# Engineering a nanobody against an RTX toxin-activating acyltransferase

The target was an RTX toxin-activating lysine-acyltransferase from Oxalobacteraceae.

Target sequence: MNRIPRKESVRLQANQKYDSMTSMLGTAVFLILGCARYRLLRVASVGGWLQSPILLKQICFFYDTLGNPIGYITWAYLSADVEQRFVADPDFLLHFSEWNEGERLWIIDFVAPNGMVREIVDYIRRHLFSEFSEARYVRRDASGKVRKVCVWPHATNRMIG

Starting nanobody, numbered sequentially along the chain: QVQLAESGGGLVQAGGSLRLSCAASGRTGSSKFSGWFRQAPGKERDFVAGIIVATGTTYYADSVKGRFTITRDNYKNTLYLQMDSLKPEDTAVYYCKGQFSPEGLWWSEPVWGQGTLVTVSS

Backbone model:
Amino acid sequence: MNRIPRKESVRLQANQKYDSMTSMLGTAVFLILGCARYRLLRVASVGGWLQSPILLKQICFFYDTLGNPIGYITWAYLSADVEQRFVADPDFLLHFSEWNEGERLWIIDFVAPNGMVREIVDYIRRHLFSEFSEARYVRRDASGKVRKVCVWPHATNRMIG
Amino acid sequence: QVQLAESGGGLVQAGGSLRLSCAASGRTGSSKFSGWFRQAPGKERDFVAGIIVATGTTYYADSVKGRFTITRDNYKNTLYLQMDSLKPEDTAVYYCKGQFSPEGLWWSEPVWGQGTLVTVSS
Repeated sequence: MNRIPRKESVRLQANQKYDSMTSMLGTAVFLILGCARYRLLRVASVGGWLQSPILLKQICFFYDTLGNPIGYITWAYLSADVEQRFVADPDFLLHFSEWNEGERLWIIDFVAPNGMVREIVDYIRRHLFSEFSEARYVRRDASGKVRKVCVWPHATNRMIG
Repeated sequence: QVQLAESGGGLVQAGGSLRLSCAASGRTGSSKFSGWFRQAPGKERDFVAGIIVATGTTYYADSVKGRFTITRDNYKNTLYLQMDSLKPEDTAVYYCKGQFSPEGLWWSEPVWGQGTLVTVSS
């Protein structure tokens, strides 16, 4: 079954042309305020965590049909060295250059505090990472320590689009 | 679609210099990141140097810092790598990479060149 979203049936929209750096940063912060795991994030970390991917356009925002933000995803292309440090250190914050020092596609952050996760994931798989066989991410515990390294698509037949 | 083409590779003796160029062509949005990578036989492709277009900030792998210089000509849409004091361990295929937003897409995607061979002899 080929599921192509139609405007009437789509519950989300991707980024708009009017987004400034400050508007996108404000939207990202608004979304993470809905996530318990970020409520103690220091303002100083916002630069590395959010401003870098916004400047690189390695971020995508999702909106419902009423224009309310519902989530975002950030990604990077990590070198093997940066990958190891990213997994090993719960407080690791990518330096600006490290977002593009390699070829390994990693999801750095994925935030969807109000549900619609399946719809967002479907969009990402079809449009955002369509040229990559896999993207990696980590699942962390409450202290930020990596619990598991995961792969998108999850270890299944990647030859079928 | 954006296409990248490297040039300027070749054979050079240790201690010599080469200048690599990477020309971008096709329908382009602005690049967000541009960089050079290299791949020696049997190894993964490694980062050499990069430039963040919005800030102009440059970054170098430790192994090339002080010897290599990345520059970008925004008018010609061309990325350069000046390689001085070359060593045999610099022998590799050199690739340029850019993060471009293709027409119709908001986010940036990587575009790679086909590579240019640099051989540094003793």

All structures and binding outcomes here were computed, with no experimental measurements behind them.

## The binding loops at target Lys57 and Asn100

In round 1, the predicted outcome for p.Phe33Leu + p.Lys97Leu + p.Trp106Ile was a large loss against the starting design, the first incumbent. Binder Phe33 in CDR1 had rested on target Asn100. In CDR3, Trp106 had covered target Asn15, Met24 and Lys57, while binder Lys97 only grazed the surface. The variant could not be placed reliably, so no new contacts could explain the loss.

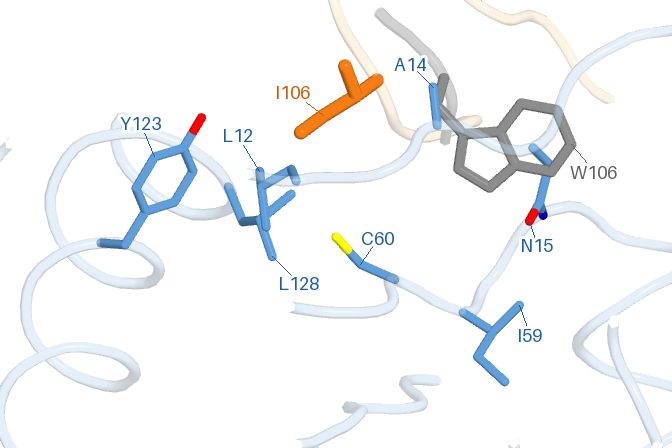
The p.Trp106Ile replacement near target Asn15 and Ile59, with the old side chain gray, the new one orange and target residues blue. Throughout, dashed lines are the polar contacts of just the one model drawn; the text counts only contacts that most of the models share.

Carrying p.Lys97Asn + p.Ser101Gln + p.Ser108Ile in round 2, the binder was predicted to bind far worse than the incumbent, and its position became uncertain. Binder Ser108 had hydrogen-bonded to the backbone of target Leu56 and Lys57. Isoleucine is bulkier and lacks a hydroxyl, which may have prevented that close approach.

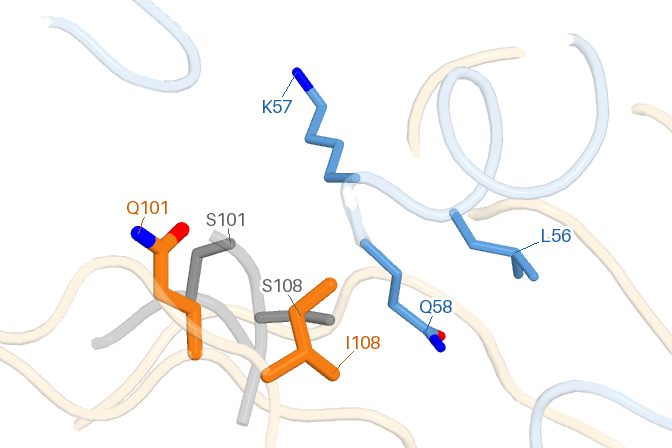
The p.Ser108Ile + p.Ser101Gln replacements beside target Leu56, Lys57 and Gln58.

Round 3 tested p.Tyr59Ser + p.Ser101Asn + p.Glu109Asp, and the computed verdict was a heavy loss. No dependable complex emerged. Binder Ser101 and Glu109 had made only glancing contacts, so a plausible cost was removing the CDR2 Tyr59 ring from target His95 and Ser97.

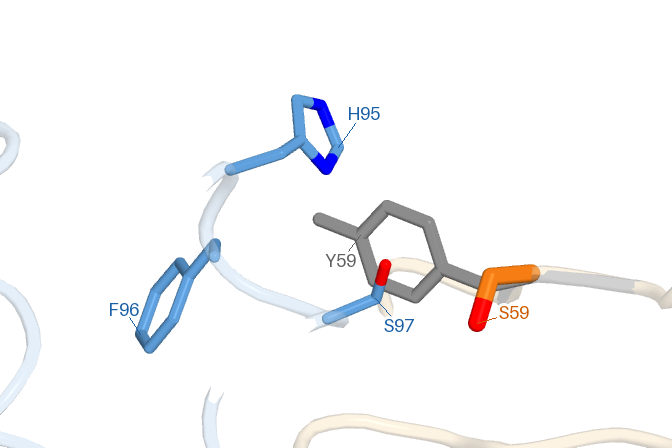
The p.Tyr59Ser replacement, overlaid on the incumbent's pose, near target His95, Phe96 and Ser97.

In round 4, p.Lys32Asp + p.Phe33Glu + p.Pro110Gly sharply decreased predicted affinity, leaving the binding geometry unresolved. Binder Lys32 had sat near the like charge of target Lys57, where an acid could in principle help. Any benefit may have been outweighed by losing the binder's Phe33 ring and its rigid Pro110, which had leaned on target Tyr77.

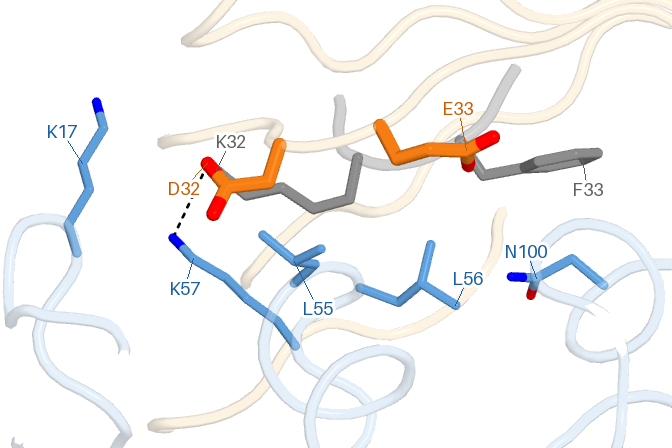
The p.Lys32Asp + p.Phe33Glu replacements near target Leu56, Lys57 and Asn100.

Round 5 flagged p.Phe33Lys + p.Ile52Asn + p.Ala54Tyr for a large predicted loss. Polar side chains replaced the binder's hydrophobic contacts with target Asn100 and Phe96, while binder Ala54 had lacked a steady partner. Lost packing was a possible cause, though no trustworthy structure confirmed it.

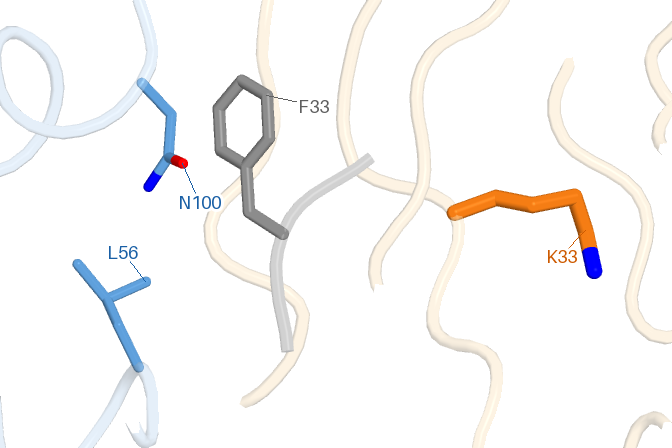
The p.Phe33Lys replacement, overlaid on the incumbent's pose, near target Leu56 and Asn100.

## The surface around target Phe96 and Ser97

The predicted outcome for p.Phe33Tyr + p.Gln99Ile + p.Trp106Ser in round 6 was a wash, and the incumbent stayed. Binder Tyr33 kept a ring against target Asn100 and added a hydrogen bond to target Ser97. Binder Ile99 touched target Asn100 as glutamine had, and binder Lys97 gained a hydrogen bond to the backbone of target Gly102. These additions may have offset the packing surrendered by binder Ser106, or the tryptophan may have contributed little.

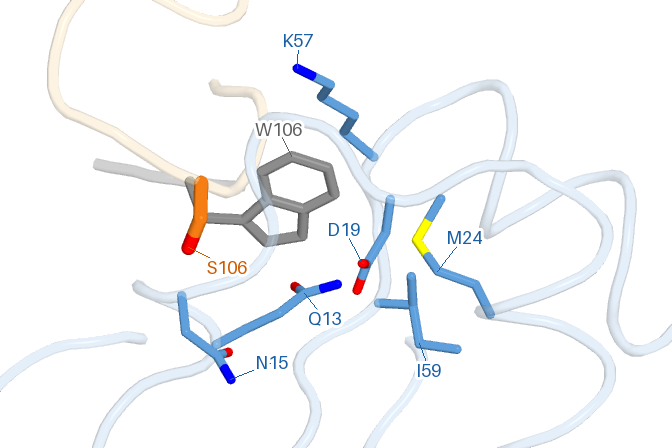
The p.Trp106Ser replacement near target Gln13, Asn15, Met24 and Lys57.

With p.Ile52Met + p.Ala54Leu + p.Tyr59Gln in round 7, the binder was expected to bind far worse than the incumbent. Its Met52 still met target Phe96 and its Leu54 brushed target Leu55, but its Gln59 retained only target Ser97. The binder shifted, and its Trp107 lost contact with target His127, suggesting that CDR2 replacements could disturb CDR3 packing.

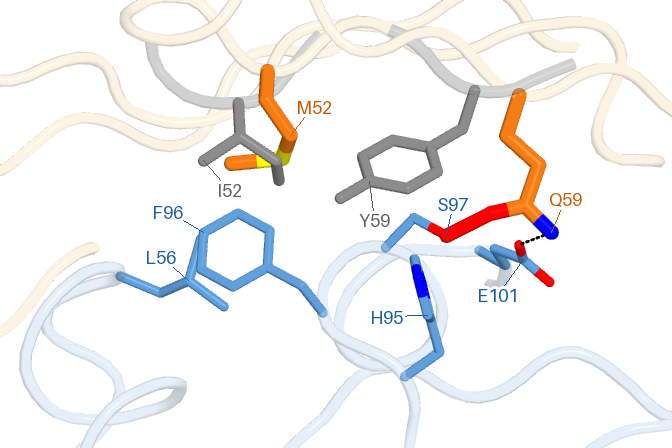
The p.Tyr59Gln + p.Ile52Met replacements facing target His95, Phe96 and Ser97.

Round 8 tested p.Phe33Thr + p.Tyr59Pro + p.Pro110Met, and the modelled verdict was a severe loss. Each replaced side chain had packed against the target, and moving prolines in and out could also have altered the backbone. Without a credible complex, these effects could not be separated.

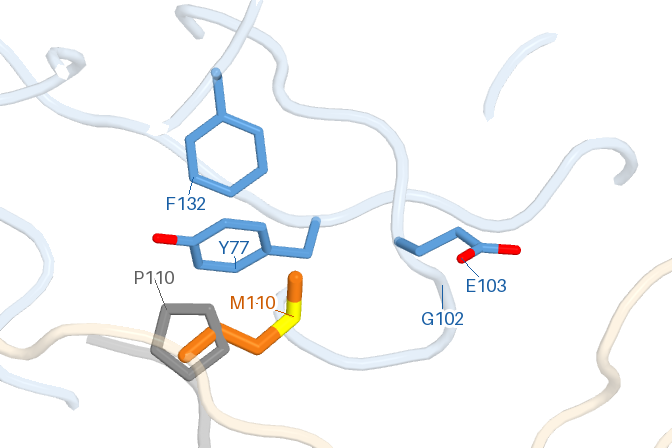
The p.Pro110Met replacement near target Tyr77, Gly102 and Glu103.

In round 9, p.Ile52Gln + p.Gln99Val + p.Trp106Ser increased predicted affinity, and all three replacements passed into a new incumbent. Binder Gln52 and Val99 preserved contact with target Phe96 and Asn100, respectively, while binder Ser106 only skimmed the surface. Elsewhere, binder Phe33 gained packing against target Phe96 and Ser97, and binder Tyr59 also reached Phe96. Better seating of these rings may have produced the gain. Round 6 had included p.Trp106Ser without improvement, so that replacement could not take the credit alone.

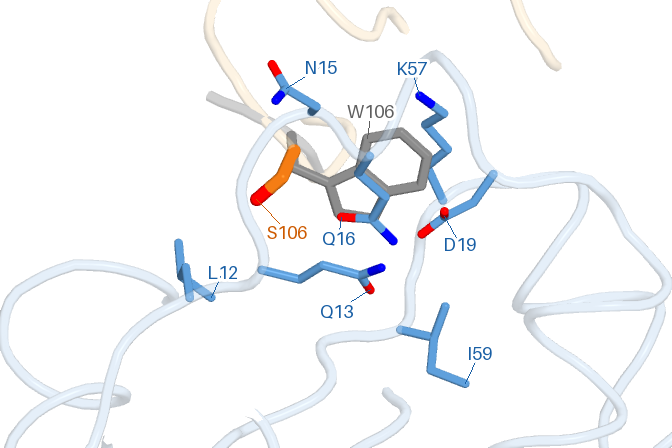
The p.Trp106Ser replacement near target Leu12, Gln13, Asn15 and Lys57.

## CDR3 and its neighbours, from target Leu12 to Tyr77

Round 10 flagged p.Tyr59Arg + p.Ser106Pro + p.Pro110Ser for a steep fall in predicted affinity. Binder Arg59 formed a hydrogen bond with target Ser97 and a salt bridge with target Glu101, while binder Pro106 and Ser110 lay against target Leu12 and Tyr77. However, binder Phe33 lost target Phe96 and Ser97, and binder Val99 lost target Asn100. The new polar bonds apparently did not repay the lost packing.

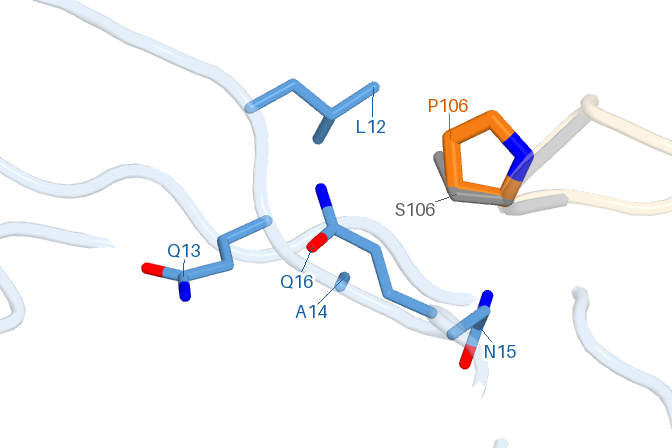
The p.Ser106Pro replacement beside target Leu12, Gln13 and Asn15.

For p.Ser101Gln + p.Ser106Asn + p.Pro110Glu in round 11, the computed outcome was a large loss against the incumbent. The variant had no convincing placement. Both serines had been marginal contacts, so suspicion fell on putting a flexible, charged residue where binder Pro110 had met target Tyr77.

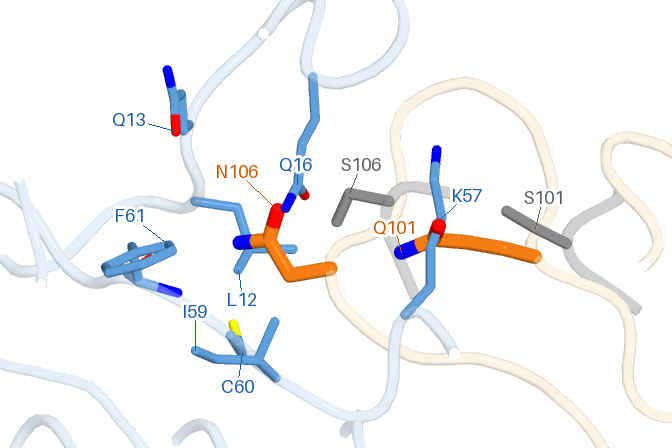
The p.Ser106Asn + p.Ser101Gln replacements, overlaid on the incumbent's pose, near target Gln13 and Lys57.

Carrying p.Lys32Tyr + p.Gln52Ile + p.Ser108Ile in round 12, the binder was predicted to bind much more weakly, in no well-defined orientation. Its Ile52 merely restored the starting residue. As in round 2, its Ile108 removed a hydroxyl beside the backbone of target Leu56 and Lys57, a plausible but unisolated cause.

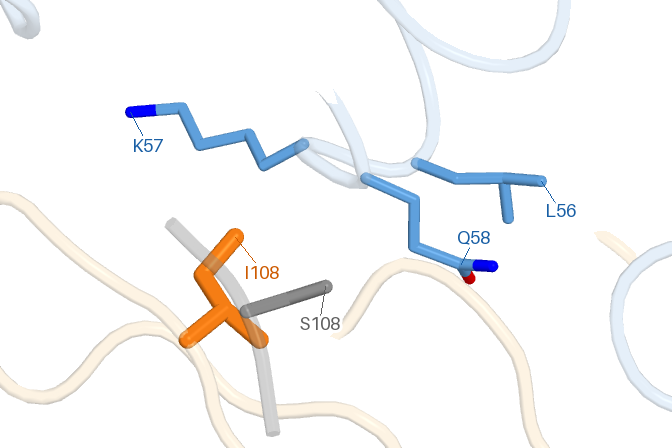
The p.Ser108Ile replacement, overlaid on the incumbent's pose, beside target Leu56, Lys57 and Gln58.

Round 13 tested p.Tyr59Thr + p.Lys97Tyr + p.Ser106Thr, and the predicted verdict was a major loss. In the incumbent, binder Lys97 hydrogen-bonded to the backbone of target Asn100 and Gly102, and binder Tyr59 covered target Phe96 and Ser97. Losing either the amine or the ring could have mattered, but the new contacts could not be established.

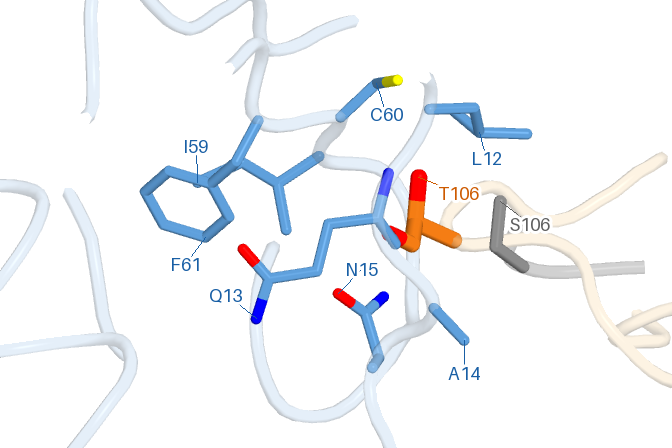
The p.Ser106Thr replacement near target Leu12, Gln13 and Ile59.

## Around target Leu56 and Lys57

In round 14, p.Lys32Tyr + p.Gln52Thr + p.Ser108Arg greatly decreased modelled affinity. The small binder Ser108 had fitted closely against target Lys57. Arginine could have introduced both crowding and charge repulsion there, although the complex was too uncertain to show either.

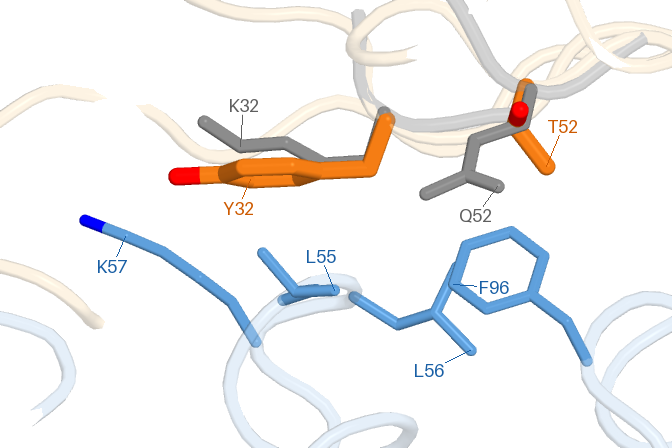
The p.Lys32Tyr + p.Gln52Thr replacements, overlaid on the incumbent's pose, near target Leu56, Lys57 and Phe96.

Round 15 flagged p.Tyr59Phe + p.Ser106Asp + p.Pro110Leu for a predicted loss, clear but smaller than the earlier ones. Binder Phe59 kept target Phe96 and Ser97, binder Leu110 kept target Tyr77, and binder Asp106 lightly touched target Leu12, Asn15 and Lys57. The close approach of charges between binder Lys32 and target Lys57 even disappeared. The contacts did not explain this result.

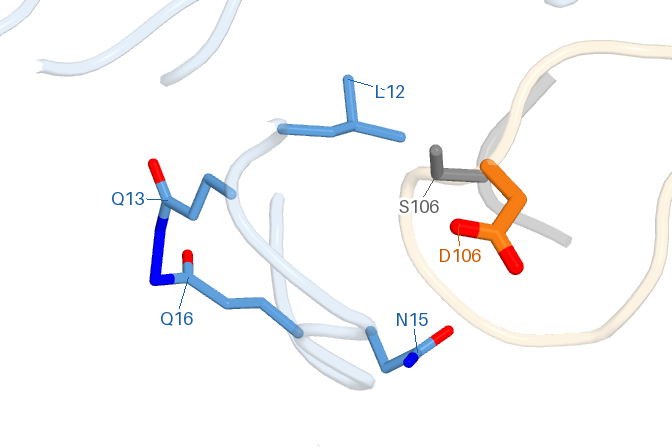
The p.Ser106Asp replacement near target Leu12, Gln13, Asn15 and Gln16.

The expected outcome for p.Lys32Arg + p.Phe33Val + p.Ser108Ala in round 16 was a large loss, with no reliable bound arrangement. The binder kept a positive charge beside target Lys57 while giving up its Phe33 ring and Ser108 hydroxyl. Alanine is small, so crowding alone could not account for every loss involving position 108.

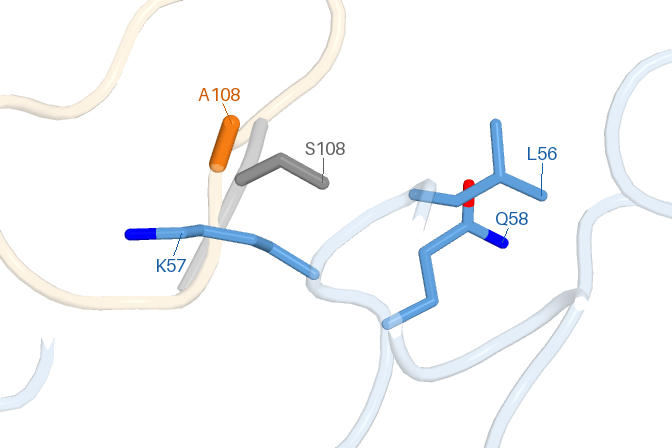
The p.Ser108Ala replacement, overlaid on the incumbent's pose, beside target Leu56, Lys57 and Gln58.

Carrying p.Lys32Ile + p.Thr57Asp + p.Ser101Val in round 17, the binder was predicted to bind better than the incumbent and replaced it. Binder Ile32 retained packing against target Leu56 and Lys57 without the like charge, and binder Val101 settled against Lys57 where serine had scarcely reached. Binder Asp57, like the threonine before it, had no steady partner, and binder Lys97 lost its bond to target Gly102. Reduced repulsion and nonpolar contact with the target lysine's long hydrocarbon stem offered a likely explanation, though no replacement was tested alone.

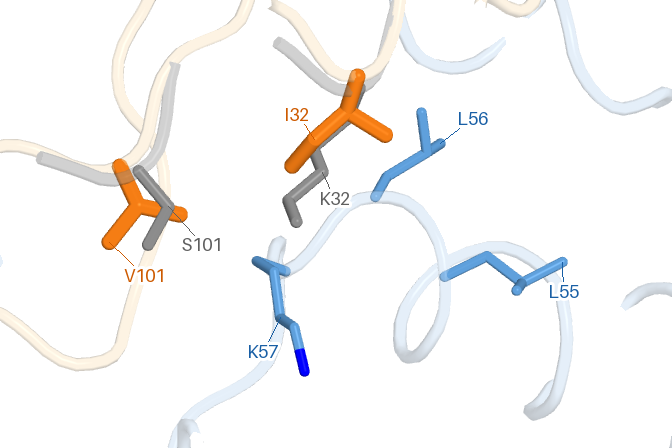
The p.Lys32Ile + p.Ser101Val replacements beside target Leu55, Leu56 and Lys57.

## The whole interface

The best design combined rounds 9 and 17, giving p.Lys32Ile + p.Ile52Gln + p.Thr57Asp + p.Gln99Val + p.Ser101Val + p.Trp106Ser. It was predicted to bind far better than the start, through a confidently modelled interface.

Final sequence: QVQLAESGGGLVQAGGSLRLSCAASGRTGSSIFSGWFRQAPGKERDFVAGIQVATGDTYYADSVKGRFTITRDNYKNTLYLQMDSLKPEDTAVYYCKGVFVPEGLSWSEPVWGQGTLVTVSS

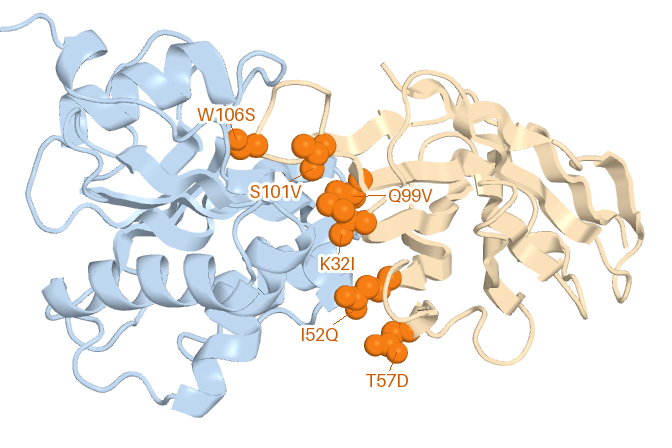
The final complex, with the target pale blue, the binder pale orange and side chains differing from the start as orange spheres.

Part of this interface was never varied, so its preferences remained untested. Binder Trp107 lay against target Leu12, Cys60, Trp75 and Leu128. In the binder's framework, Phe37 and Phe47 met target Glu101, Trp112 met target Glu103, and Glu44 and Arg45 formed salt bridges with target Arg104 and Glu103, respectively.

Because replacements always came in groups, the remaining preferences were inferences. The predictions favored aromatic rings at binder positions 33 and 59 over target Phe96 and Ser97, serine at 108 and lysine at 97 for hydrogen bonds to the target backbone, and proline at 110 against target Tyr77. Beside target Lys57, they favored uncharged, branched side chains at binder positions 32 and 101. They accommodated glutamine at 52, valine at 99 and a small serine at 106. They disfavored designs that removed the binder's Ser108 hydroxyl, replaced its Pro110 or traded the rings at 33 and 59 for nonaromatic residues, even when new polar bonds appeared.